Biochemist: This site asks a binder to deal with charge of both signs at once. A helix offers serines, a glutamine and a lysine, acidic side chains lie close by, and a neighbouring strand adds a tyrosine, a histidine and another acid. Greasy surface is scarce, so a binder must pair charges and satisfy polar groups while finding what little packing it can. The target is an antibiotic biosynthesis monooxygenase from a Saprospirales bacterium, possibly one domain of the full protein, and the binder is an antibody Fv. Everything said here about structures and effects is a model's prediction, plausible but not tested in the laboratory.

Target sequence: MIKRIVKLRIRLEEQETFKALFLQSKSTIQSFDCYHVECLQAIDNPYIFFTYSHWASVEALNEYRNSDEFATIWKKTKALFGDRAEAWSTEEVITRDNK

Starting design, heavy then light chain: VH: QVQLPESGPRLVKPSETLSLTCSVSGESINDAHTKYTWIRQHPGKGLEWIGNIKVKRTPRYSPSLKTRLTISIDTSKNQFYLRLNSATAADTAVYYCARASPLLSGGNILYQEMGVWGQGTTVTVSS VL: DIVMTQSPLSLPVTPGEPASISCRSSQSLLRSDGYNLLDWYLQKPGQSPQLLIYLASNRFSGVPDRFSGSGSGTYFTLKISRVEAEDVGVYYCMQSLQLPYTFGQGTKVEIK

This is the structural model for those sequences.
């Protein structure tokens, strides 16, 4: 089970465009076995957004990332960037107990 | 009301392909979030998940069957299919199709519930 | 694969009495959002399986309130507060946390 975090820096004049793009894309993203996806904006820095998503598996995430749907969404999203995006695929640290 | 009748040959010879059809009525199969599922039950045994598929997405297969298994959808016929190549006596079972519907919470897919099942079709693999 | 182990495998009951079935998983079924991906099914004689309980504790539409599910992590319980004759059949737990999805062996509930 994968938790993916994407940090986006969106030009200030494009923030409503980006929010609309996310809303339009949500159903498409979810069709790739993404069972949770949300968009967050930094309170003290509206330039910064995060998308936070949960994927059933690495295979599900990879199918999305390699899809024509992803390529289309990402091209539109990149057009709104004020600076480079960053992304991390993570897993939850459940119980670390050493053993 | 959604119904999922299974159909196909009841007798398959060893080494041949087991082919089944699930006909979906009461809804369109052309839905990006609903999973259509195959499950089987060997004689006198429990249930085994075989695989599932969503429209326009890569099917997911049980690892034990993956090399012989194909699941597909035809949206124009409102049907989805099971093909299991190189059948053996071990493939003798009742085959069910089932529909896993998204349960939404807060605009996200919380869960996929298998609330609708077909009646099952018995397939015997025997010479 | 996640192994699902049910107990008991056979459960003779008298109508009106309570019944309890347990299901243990080889791995935690608790998803990071706090939901347990554990379902219960009943297969009545000669019928297809029918969903009773989803996400460990939620009754599916039309399921009588004498059925309840509980548990978390690796241990889950299905309870029938007062068994009725129509409740006979084989009960299965199933996990849908990771592929392949897997069922318990089944618990056959029958009238004594």
């Amino acid at each position: 089970m994968i938790k993916r975090i994407v940090k986006l820096r969106i030009r200030l004049e494009e923030q409503e465009t980006f929010k609309a793009l996310f809303l339009q894309s949500k159903s498409t993203i979810q069709s790739f076995d993404c069972y949770h996806v949300e968009c967050l904006q930094a309170i003290d820095n509206p330039y910064i957004f995060f998308t936070y998503s949960h994927w059933a598996s690495v295979e599900a995430l990879n199918e999305y990332r390699n899809s024509d749907e992803f390529a289309t969404i990402w091209k539109k999203t990149k057009a709104l960037f004020g600076d480079r995006a960053e992304a991390w695929s993570t897993e939850e640290v459940i119980t670390r107990d050493n053993k | 009301q959604v119904q999922l009748p299974e159909s196909g040959p009841r007798l398959v010879k060893p080494s041949e392909t087991l082919s089944l059809t699930c006909s979906v009525s009461g809804e369109s199969i052309n839905d990006a979030h609903t999973k259509y599922t195959w499950i089987r039950q060997h004689p006198g045994k429990g249930l085994e998940w075989i695989g599932n598929i969503k429209v326009k997405r890569t099917p997911r297969y049980s690892p034990s069957l993956k090399t012989r298994l194909t699941i597909s959808i035809d949206t124009s016929k409102n049907q989805f299919y099971l093909r299991l190549n190189s059948a053996t006596a071990a493939d003798t079972a009742v085959y069910y199709c089932a529909r896993a519907s998204p349960l939404l919470s807060g605009g996200n897919i919380l869960y996929q519930e298998m609330g609708v099942w077909g009646q099952g079709t018995t397939v015997t693999v025997s010479s | 694969d996640i192994v699902m182990t049910q107990s008991p495998l056979s459960l003779p009951v008298t109508p009106g009495e309570p019944a309890s079935i347990s299901c243990r998983s080889s791995q935690s079924l608790l998803r990071s959002d706090g939901y347990n991906l554990l379902d219960w099914y009943l297969q009545k004689p000669g019928q297809s399986p029918q969903l009773l309980i989803y996400l460990a504790s939620n009754r599916f539409s039309g399921v009588p309130d004498r059925f309840s599910g509980s548990g978390s992590g690796t241990y889950f319980t299905l309870k029938i507060s007062r068994v009725e004759a129509e409740d006979v059949g084989v009960y299965y737990c199933m996990q849908s946390l990771q592929l392949p999805y897997t069922f318990g062996q089944g618990t056959k509930v029958e009238i004594k």

Biochemist: Residues are numbered sequentially along each chain, with H: and L: marking the binder's. What holds the starting complex together?

Structural biologist: Mostly the heavy chain. In CDR-H1 and CDR-H2, H:Lys35 and H:Lys54 form salt bridges with the target's Asp33, H:Arg57 pairs with its Glu69, and H:Arg60 with its Glu63. H:His33 and H:Thr58 add hydrogen bonds to target Ser27 and Glu63. CDR-H3 runs along target residues 30 to 37, using H:Gly107, H:Asn108 and H:Ile109. From CDR-L1, L:Arg31 packs against the target's Met1 and Tyr35, and L:Ser32 hydrogen-bonds to its Lys3. This design is the first reference.

Biochemist: The first trial is H:G107H, in CDR-H3. What happens when a residue with no side chain gains an imidazole ring?

Structural biologist: Predicted binding stays about level, so the reference stands. Gly107 makes one backbone hydrogen bond to target Gln30. His107 keeps it, adds a backbone-backbone hydrogen bond with Val37, hydrogen-bonds to Lys26 and packs on Lys26 and Glu38. Elsewhere, H:Arg57 loses its bond to the backbone of Ser31 and L:Ser32 its bond to Lys3. Those losses may offset the new contacts.

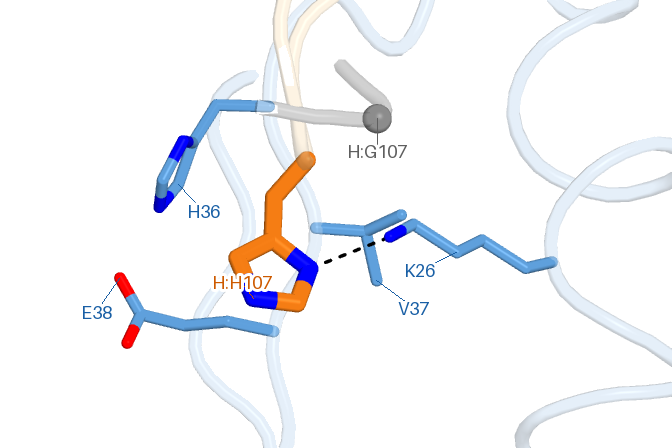
Close-up of H:G107H, with the old side chain gray, the new one orange and the target's Lys26, His36, Val37 and Glu38 blue. Each close-up shows one of several predicted models, with close polar atoms joined by dashes; the text counts only contacts that most of the models share.

Biochemist: The next trial is H:R57Y, in CDR-H2. It exchanges a long cation for a neutral aromatic. How does that fare?

Structural biologist: The mutation is predicted to impair binding, and it is not kept. Arg57 hydrogen-bonds to target Ser31, both side chain and backbone, packs on Ser31 and Phe32, and forms the salt bridge with Glu69. The model cannot settle on a position for Tyr57. The likely reason is charge: tyrosine has no positive group to pair with Glu69.

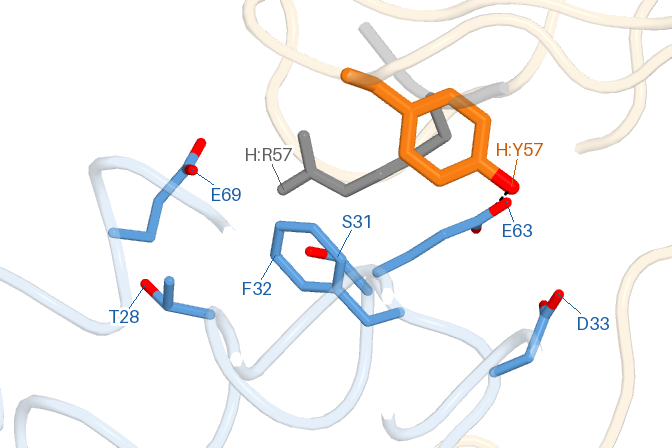
Close-up of H:R57Y with the target's Thr28, Ser31, Phe32, Asp33, Glu63 and Glu69.

Biochemist: Then H:H33L, in CDR-H1, where a polar ring gives way to a purely greasy side chain.

Structural biologist: Little changes in the predicted binding, and His33 stays in the reference. His33 hydrogen-bonds to target Ser27 and packs on Ser27, Gln30 and Ser31. Leu33 gives up the hydrogen bond and the contact with Ser27 but still packs on the other two, while H:Ile109 begins to pack on Tyr35. The retained packing probably makes up for much of the lost polar contact.

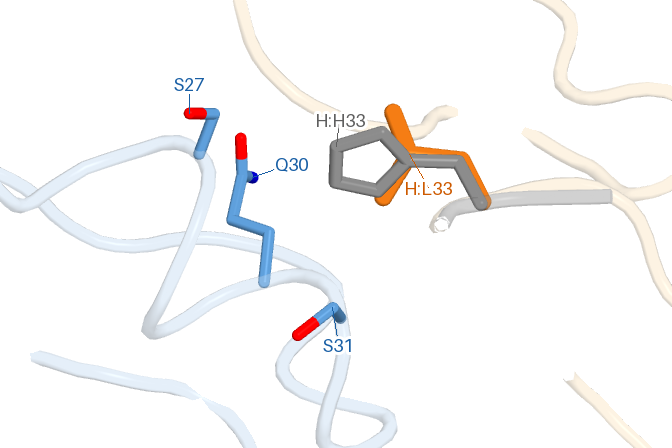
Close-up of H:H33L with the target's Ser27, Gln30 and Ser31.

Biochemist: Next door in CDR-H1 comes H:A32K, a small side chain replaced by a long, charged one.

Structural biologist: Again the prediction is close to neutral, and the reference does not move. Ala32 only grazes target Ser31. Lys32 packs on Ser27 and Ser31 and hydrogen-bonds to Thr28, so it gains contacts without a clear gain in predicted binding. One possible reason is that a flexible, charged chain gives up solvent and freedom to make them.

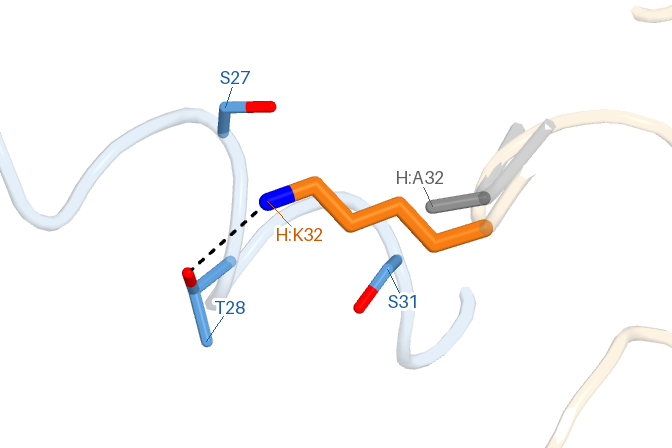
Close-up of H:A32K with the target's Ser27, Thr28 and Ser31.

Biochemist: The following trial is H:A100G, near the start of CDR-H3. It removes a single methyl group. Does so small a change register?

Structural biologist: It does: the modelled interface improves by a large margin, and Gly100 is carried forward into a new reference. Neither Ala100 nor Gly100 has a steady contact with the target, so any effect must be indirect. H:His33 gains a hydrogen bond to the backbone of target Ser27, and the backbones of H:Gly106 and H:Gly107 gain bonds to Lys26 and Val37. Against that, H:Lys35 loses its salt bridge with Asp33, and H:Asn108 loses its bonds to Gln30 and the backbone of Val37. This mixed tally does not explain so large a gain. Glycine's extra backbone freedom may let the loop settle differently, but that is conjecture.

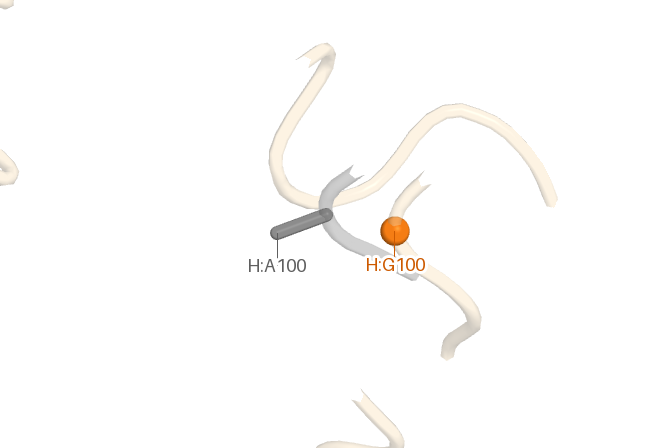
Close-up of H:A100G, where no target residue is close enough to be drawn.

Biochemist: Now the light chain. L:R31L, in CDR-L1, replaces a cation with a shorter, greasy residue.

Structural biologist: Here the modelled interface deteriorates sharply, and Arg31 is retained. In the current reference Arg31 packs on target Tyr35, whereas Leu31 has no reliably predicted position. Arginine's long, charged side chain probably suits the face of an aromatic ring better than leucine does.

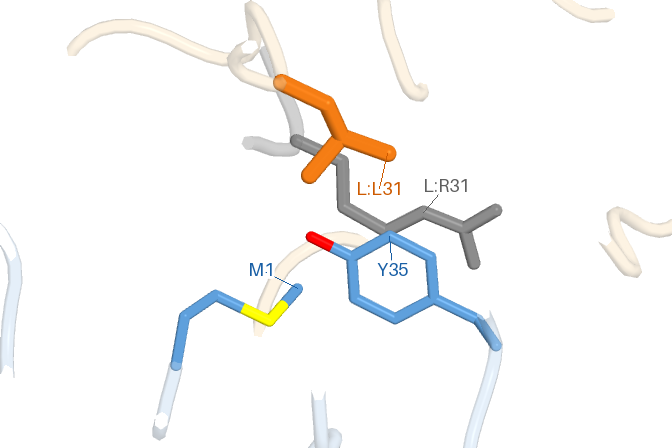
Close-up of L:R31L with the target's Met1 and Tyr35.

Biochemist: One position earlier in the same loop is L:L30I, which swaps one greasy side chain for another of the same size.

Structural biologist: Predicted binding hardly shifts, and the reference keeps Leu30. That residue has no steady contact with the target, and Ile30 merely brushes Met1. L:Leu97, in CDR-L3, starts to pack on Met1 as well. With size and polarity conserved at a position that touches so little, a small effect is unsurprising.

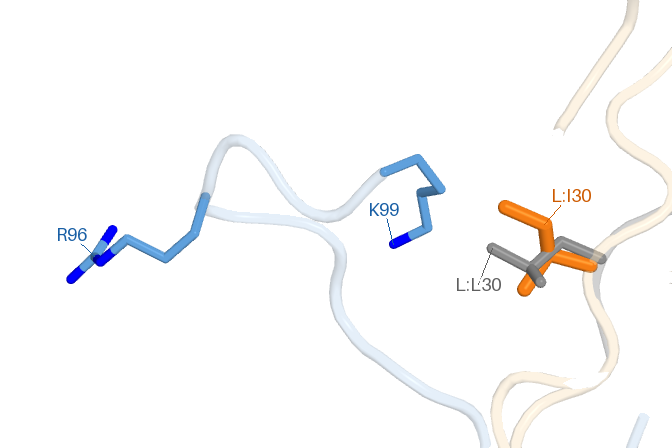
Close-up of L:L30I with the target's Arg96 and Lys99.

Biochemist: Back to CDR-H2 for H:R60Y, another cation exchanged for a neutral aromatic.

Structural biologist: It is predicted to impair binding, so Arg60 remains. In this reference Arg60 forms salt bridges with both Asp33 and Glu63 of the target. Tyr60 still hydrogen-bonds to Asp33 and packs on it, but loses contact with Glu63. A neutral group probably cannot replace a positive charge between two acids.

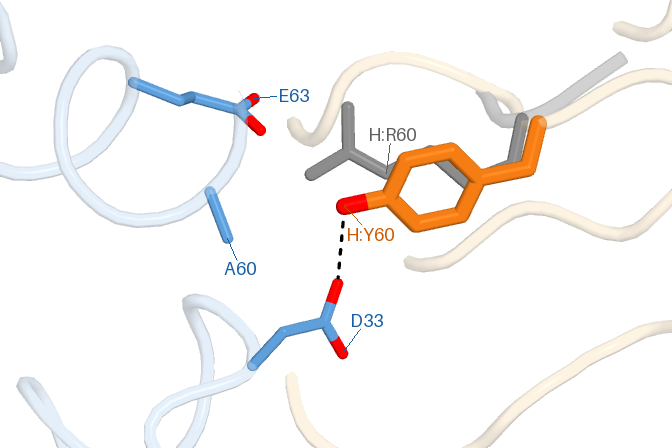
Close-up of H:R60Y with the target's Asp33, Ala60 and Glu63.

Biochemist: At the same position, H:R60S puts in a short, polar side chain.

Structural biologist: The modelled interface deteriorates with this one too, and the reference is unchanged. Ser60 makes no steady contact with the target, so both salt bridges disappear with nothing in their place. Serine is probably too short, and it carries no charge.

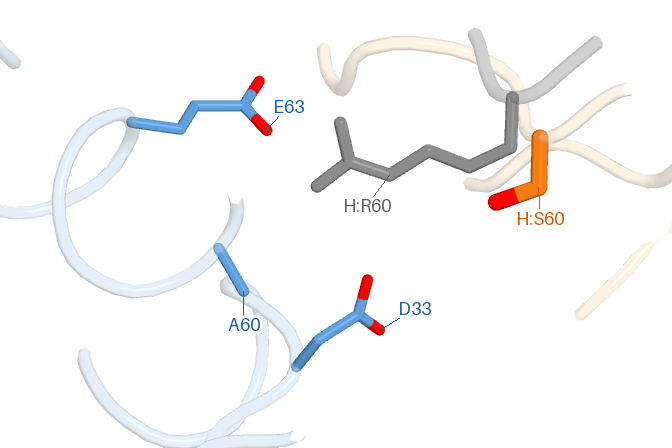
Close-up of H:R60S with the target's Asp33, Ala60 and Glu63.

Biochemist: The next trial makes two mutations together: H:R60K in CDR-H2, which keeps the charge, and H:G107H in CDR-H3.

Structural biologist: Together they are predicted to improve binding, and both enter the new reference. Lys60 keeps the salt bridge with target Asp33 but not the one with Glu63. His107 packs on His36 and Glu38 and keeps the backbone-backbone bond with Val37, while the backbone bond to Gln30 is lost. H:Ile109 now packs on Gln30. The extra packing around His107 may contribute. Still, G107H alone changed little in the starting design and R60K is never tried alone, so the credit cannot be divided.

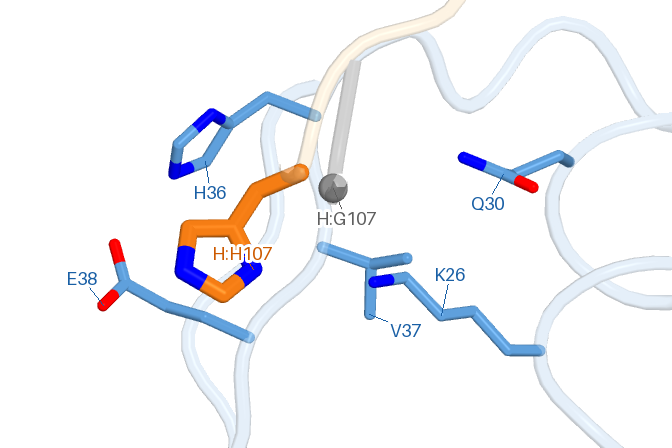
Close-up of H:G107H with the target's Lys26, Gln30, His36, Val37 and Glu38.

Biochemist: In CDR-L1, L:S32N exchanges a small polar residue for a larger polar one.

Structural biologist: The prediction is for weaker binding, and Ser32 is kept. In this reference Ser32 hydrogen-bonds to target Tyr35 and His54. Asn32 loses both bonds and packs on Met1 and Lys3 instead. Elsewhere, H:His107 gains a bond to Lys26, while H:Arg57 loses its bond to the backbone of Ser31 and H:Ile109 its packing on Gln30. The bulkier asparagine may simply not fit where serine does.

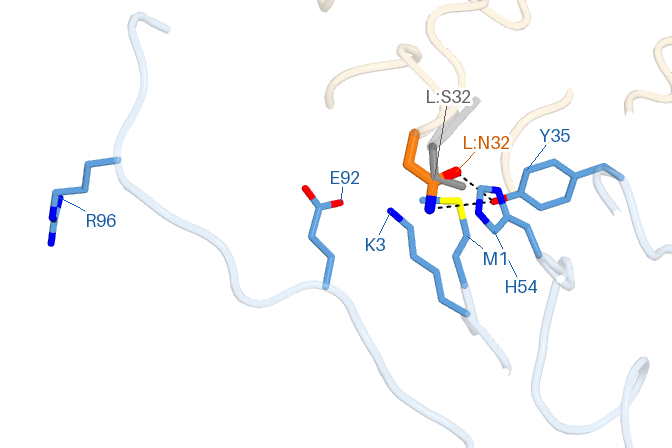
Close-up of L:S32N with the target's Met1, Lys3, Tyr35, His54, Glu92 and Arg96.

Biochemist: Another pair follows: H:R57L in CDR-H2, cation to greasy, with L:S28A in CDR-L1, which removes a hydroxyl.

Structural biologist: As a pair they are predicted to impair binding, and neither is kept. Arg57 hydrogen-bonds to target Ser31, packs on Phe32 and pairs with Glu69; Leu57 packs only on Phe32 and Glu63. Ala28 packs on Asn98, which Ser28 just grazes. H:Thr58 also loses its side-chain bond to Glu63, though H:His107 gains one to Lys26. The lost charge at 57 is the likelier cause, since R57Y also did worse, but this trial does not separate the two mutations.

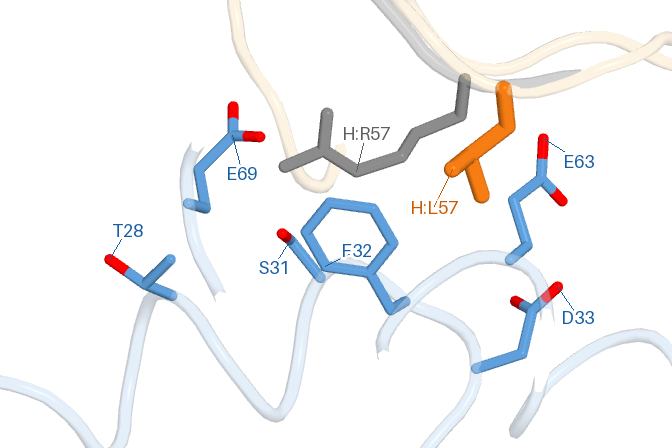
Close-up of H:R57L with the target's Thr28, Ser31, Phe32, Asp33, Glu63 and Glu69.

Biochemist: Also in CDR-H2 is H:K54L, with a similar loss of charge.

Structural biologist: Predicted binding suffers badly, and Lys54 stays. It forms a salt bridge with target Asp33 and a hydrogen bond to the backbone of Ser31. The model finds no dependable placement for Leu54. Leucine can offer neither interaction, which probably leaves Asp33 less well satisfied.

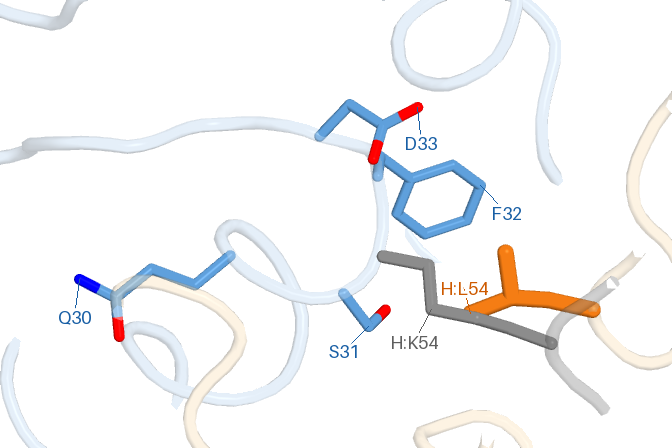
Close-up of H:K54L with the target's Gln30, Ser31, Phe32 and Asp33.

Biochemist: L:G34N, in CDR-L1, gives a bare backbone position a polar side chain.

Structural biologist: This one is predicted to make no real difference, and Gly34 remains in the reference. Neither residue has a steady contact with the target. The one change noted is that H:Ile109 stops packing on Gln30. A side chain that does not reach the target can be expected to matter little.

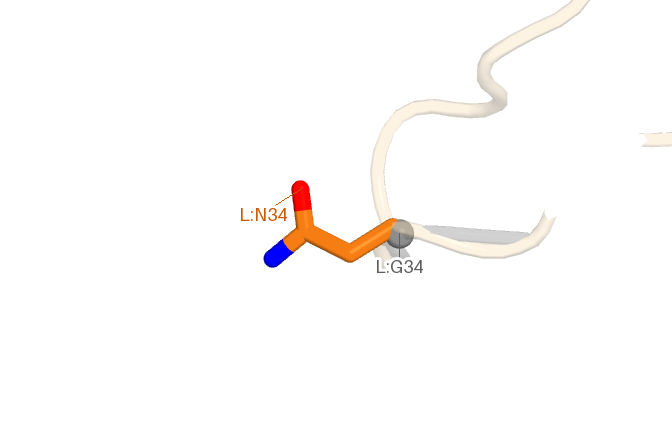
Close-up of L:G34N, where no target residue is close enough to be drawn.

Biochemist: Position 32 of CDR-H1 returns with H:A32I, this time a branched, greasy side chain.

Structural biologist: The modelled interface improves, and Ile32 joins the reference. Ala32 barely reached target Ser31, while Ile32 packs on it. H:Arg57 loses its bond to the backbone of Ser31 and H:Ile109 its packing on Gln30, so the gain comes despite some losses. Extra greasy bulk, with no charge to strip of water, may be what helps here.

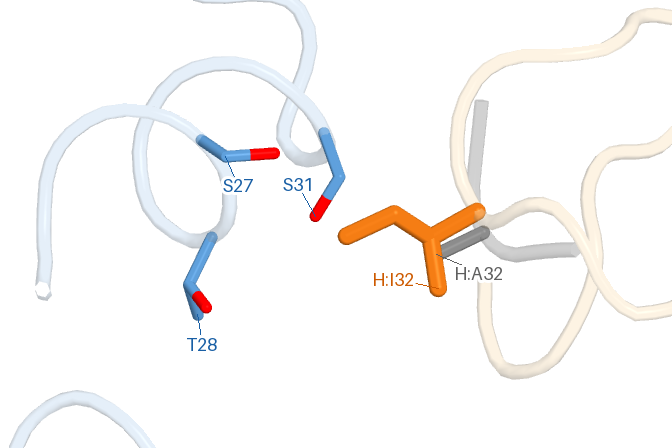
Close-up of H:A32I with the target's Ser27, Thr28 and Ser31.

Biochemist: Next is a pair, H:K54I in CDR-H2 and L:L30I in CDR-L1.

Structural biologist: The pair is predicted to impair binding severely, and the reference stays put. Ile54 only skims target Ser31, so the salt bridge with Asp33 and the bond to the backbone of Ser31 are gone. Ile30, like Leu30, has no steady contact. New contacts from H:His107 and H:Ile109 to Gln30 do not rescue the design. Losing the lysine's charge is the probable cause, because K54L also fell far and L30I alone changed little in an earlier reference.

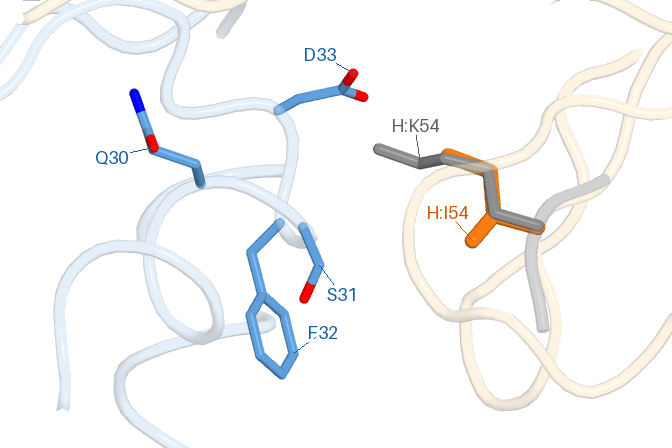
Close-up of H:K54I with the target's Gln30, Ser31, Phe32 and Asp33.

Biochemist: The last trial joins H:I32L in CDR-H1 with H:H107G in CDR-H3.

Structural biologist: Combined, they make the modelled interface deteriorate, and neither is adopted. Leu32 scarcely meets target Ser31, where Ile32 packs. Gly107 regains a backbone bond to Gln30 and keeps the one with Val37, but loses the packing on His36 and Glu38. Reduced packing at both places may be the reason, though the share of each is unknown.

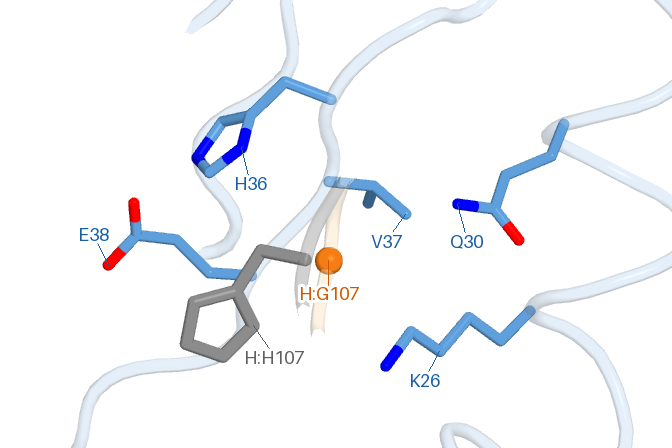
Close-up of H:H107G with the target's Lys26, Gln30, His36, Val37 and Glu38.

Biochemist: Which design ends up best?

Structural biologist: The reference set by A32I. It carries four mutations, H:A32I, H:R60K, H:A100G and H:G107H, and its predicted binding is far better than the starting design's.

Final design, heavy then light chain: VH: QVQLPESGPRLVKPSETLSLTCSVSGESINDIHTKYTWIRQHPGKGLEWIGNIKVKRTPKYSPSLKTRLTISIDTSKNQFYLRLNSATAADTAVYYCARGSPLLSGHNILYQEMGVWGQGTTVTVSS VL: DIVMTQSPLSLPVTPGEPASISCRSSQSLLRSDGYNLLDWYLQKPGQSPQLLIYLASNRFSGVPDRFSGSGSGTYFTLKISRVEAEDVGVYYCMQSLQLPYTFGQGTKVEIK

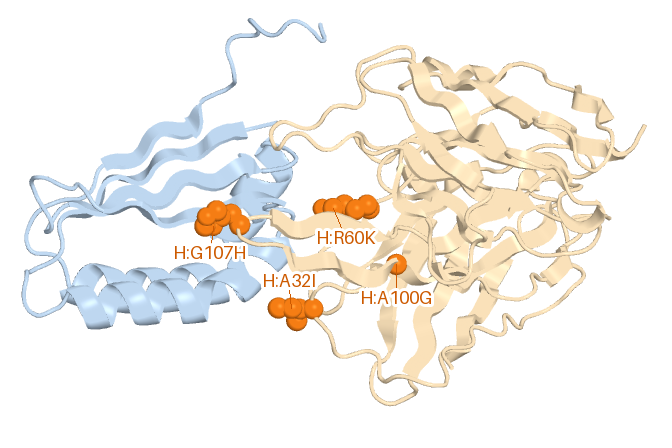
The whole final complex, with the target pale blue, the binder pale orange and the side chains that differ from the start shown as orange spheres.

Biochemist: So what does this target want from a binder?

Structural biologist: Above all, the predictions favor positive charge in CDR-H2. H:Lys54 faces target Asp33, and both greasy replacements fell far, one of them alongside a second mutation. H:Arg57 serves Ser31, Phe32 and Glu69, and neither tyrosine nor leucine stood in for it, though leucine was tested only in a pair. At H:60, tyrosine and serine both did worse than arginine. Lysine is acceptable there alongside His107, but whether it beats arginine is unknown.

Biochemist: And outside CDR-H2?

Structural biologist: At H:32 the predictions favor isoleucine against Ser31; lysine brought no clear gain, and leucine did worse in a pair. H:33 tolerates histidine or leucine. Glycine is strongly favored at H:100, for reasons the contacts do not show. Histidine at H:107 looks useful in the later designs, but never on its own evidence. In CDR-L1, the predictions favor arginine at L:31 against Tyr35 and a small hydroxyl residue at L:32 near Tyr35 and His54, while L:30 and L:34 tolerate the changes tried. H:Thr58, H:Asn108 and H:Ile109 also touch the target, but no trial tests them.

Biochemist: What should a designer avoid?

Structural biologist: Chiefly, replacing the cations that face the target's acids with neutral side chains, even ones that pack or hydrogen-bond. The other caution is against counting contacts: Lys32 gained several for no clear benefit, while Gly100 brought a large predicted gain without touching the target at all.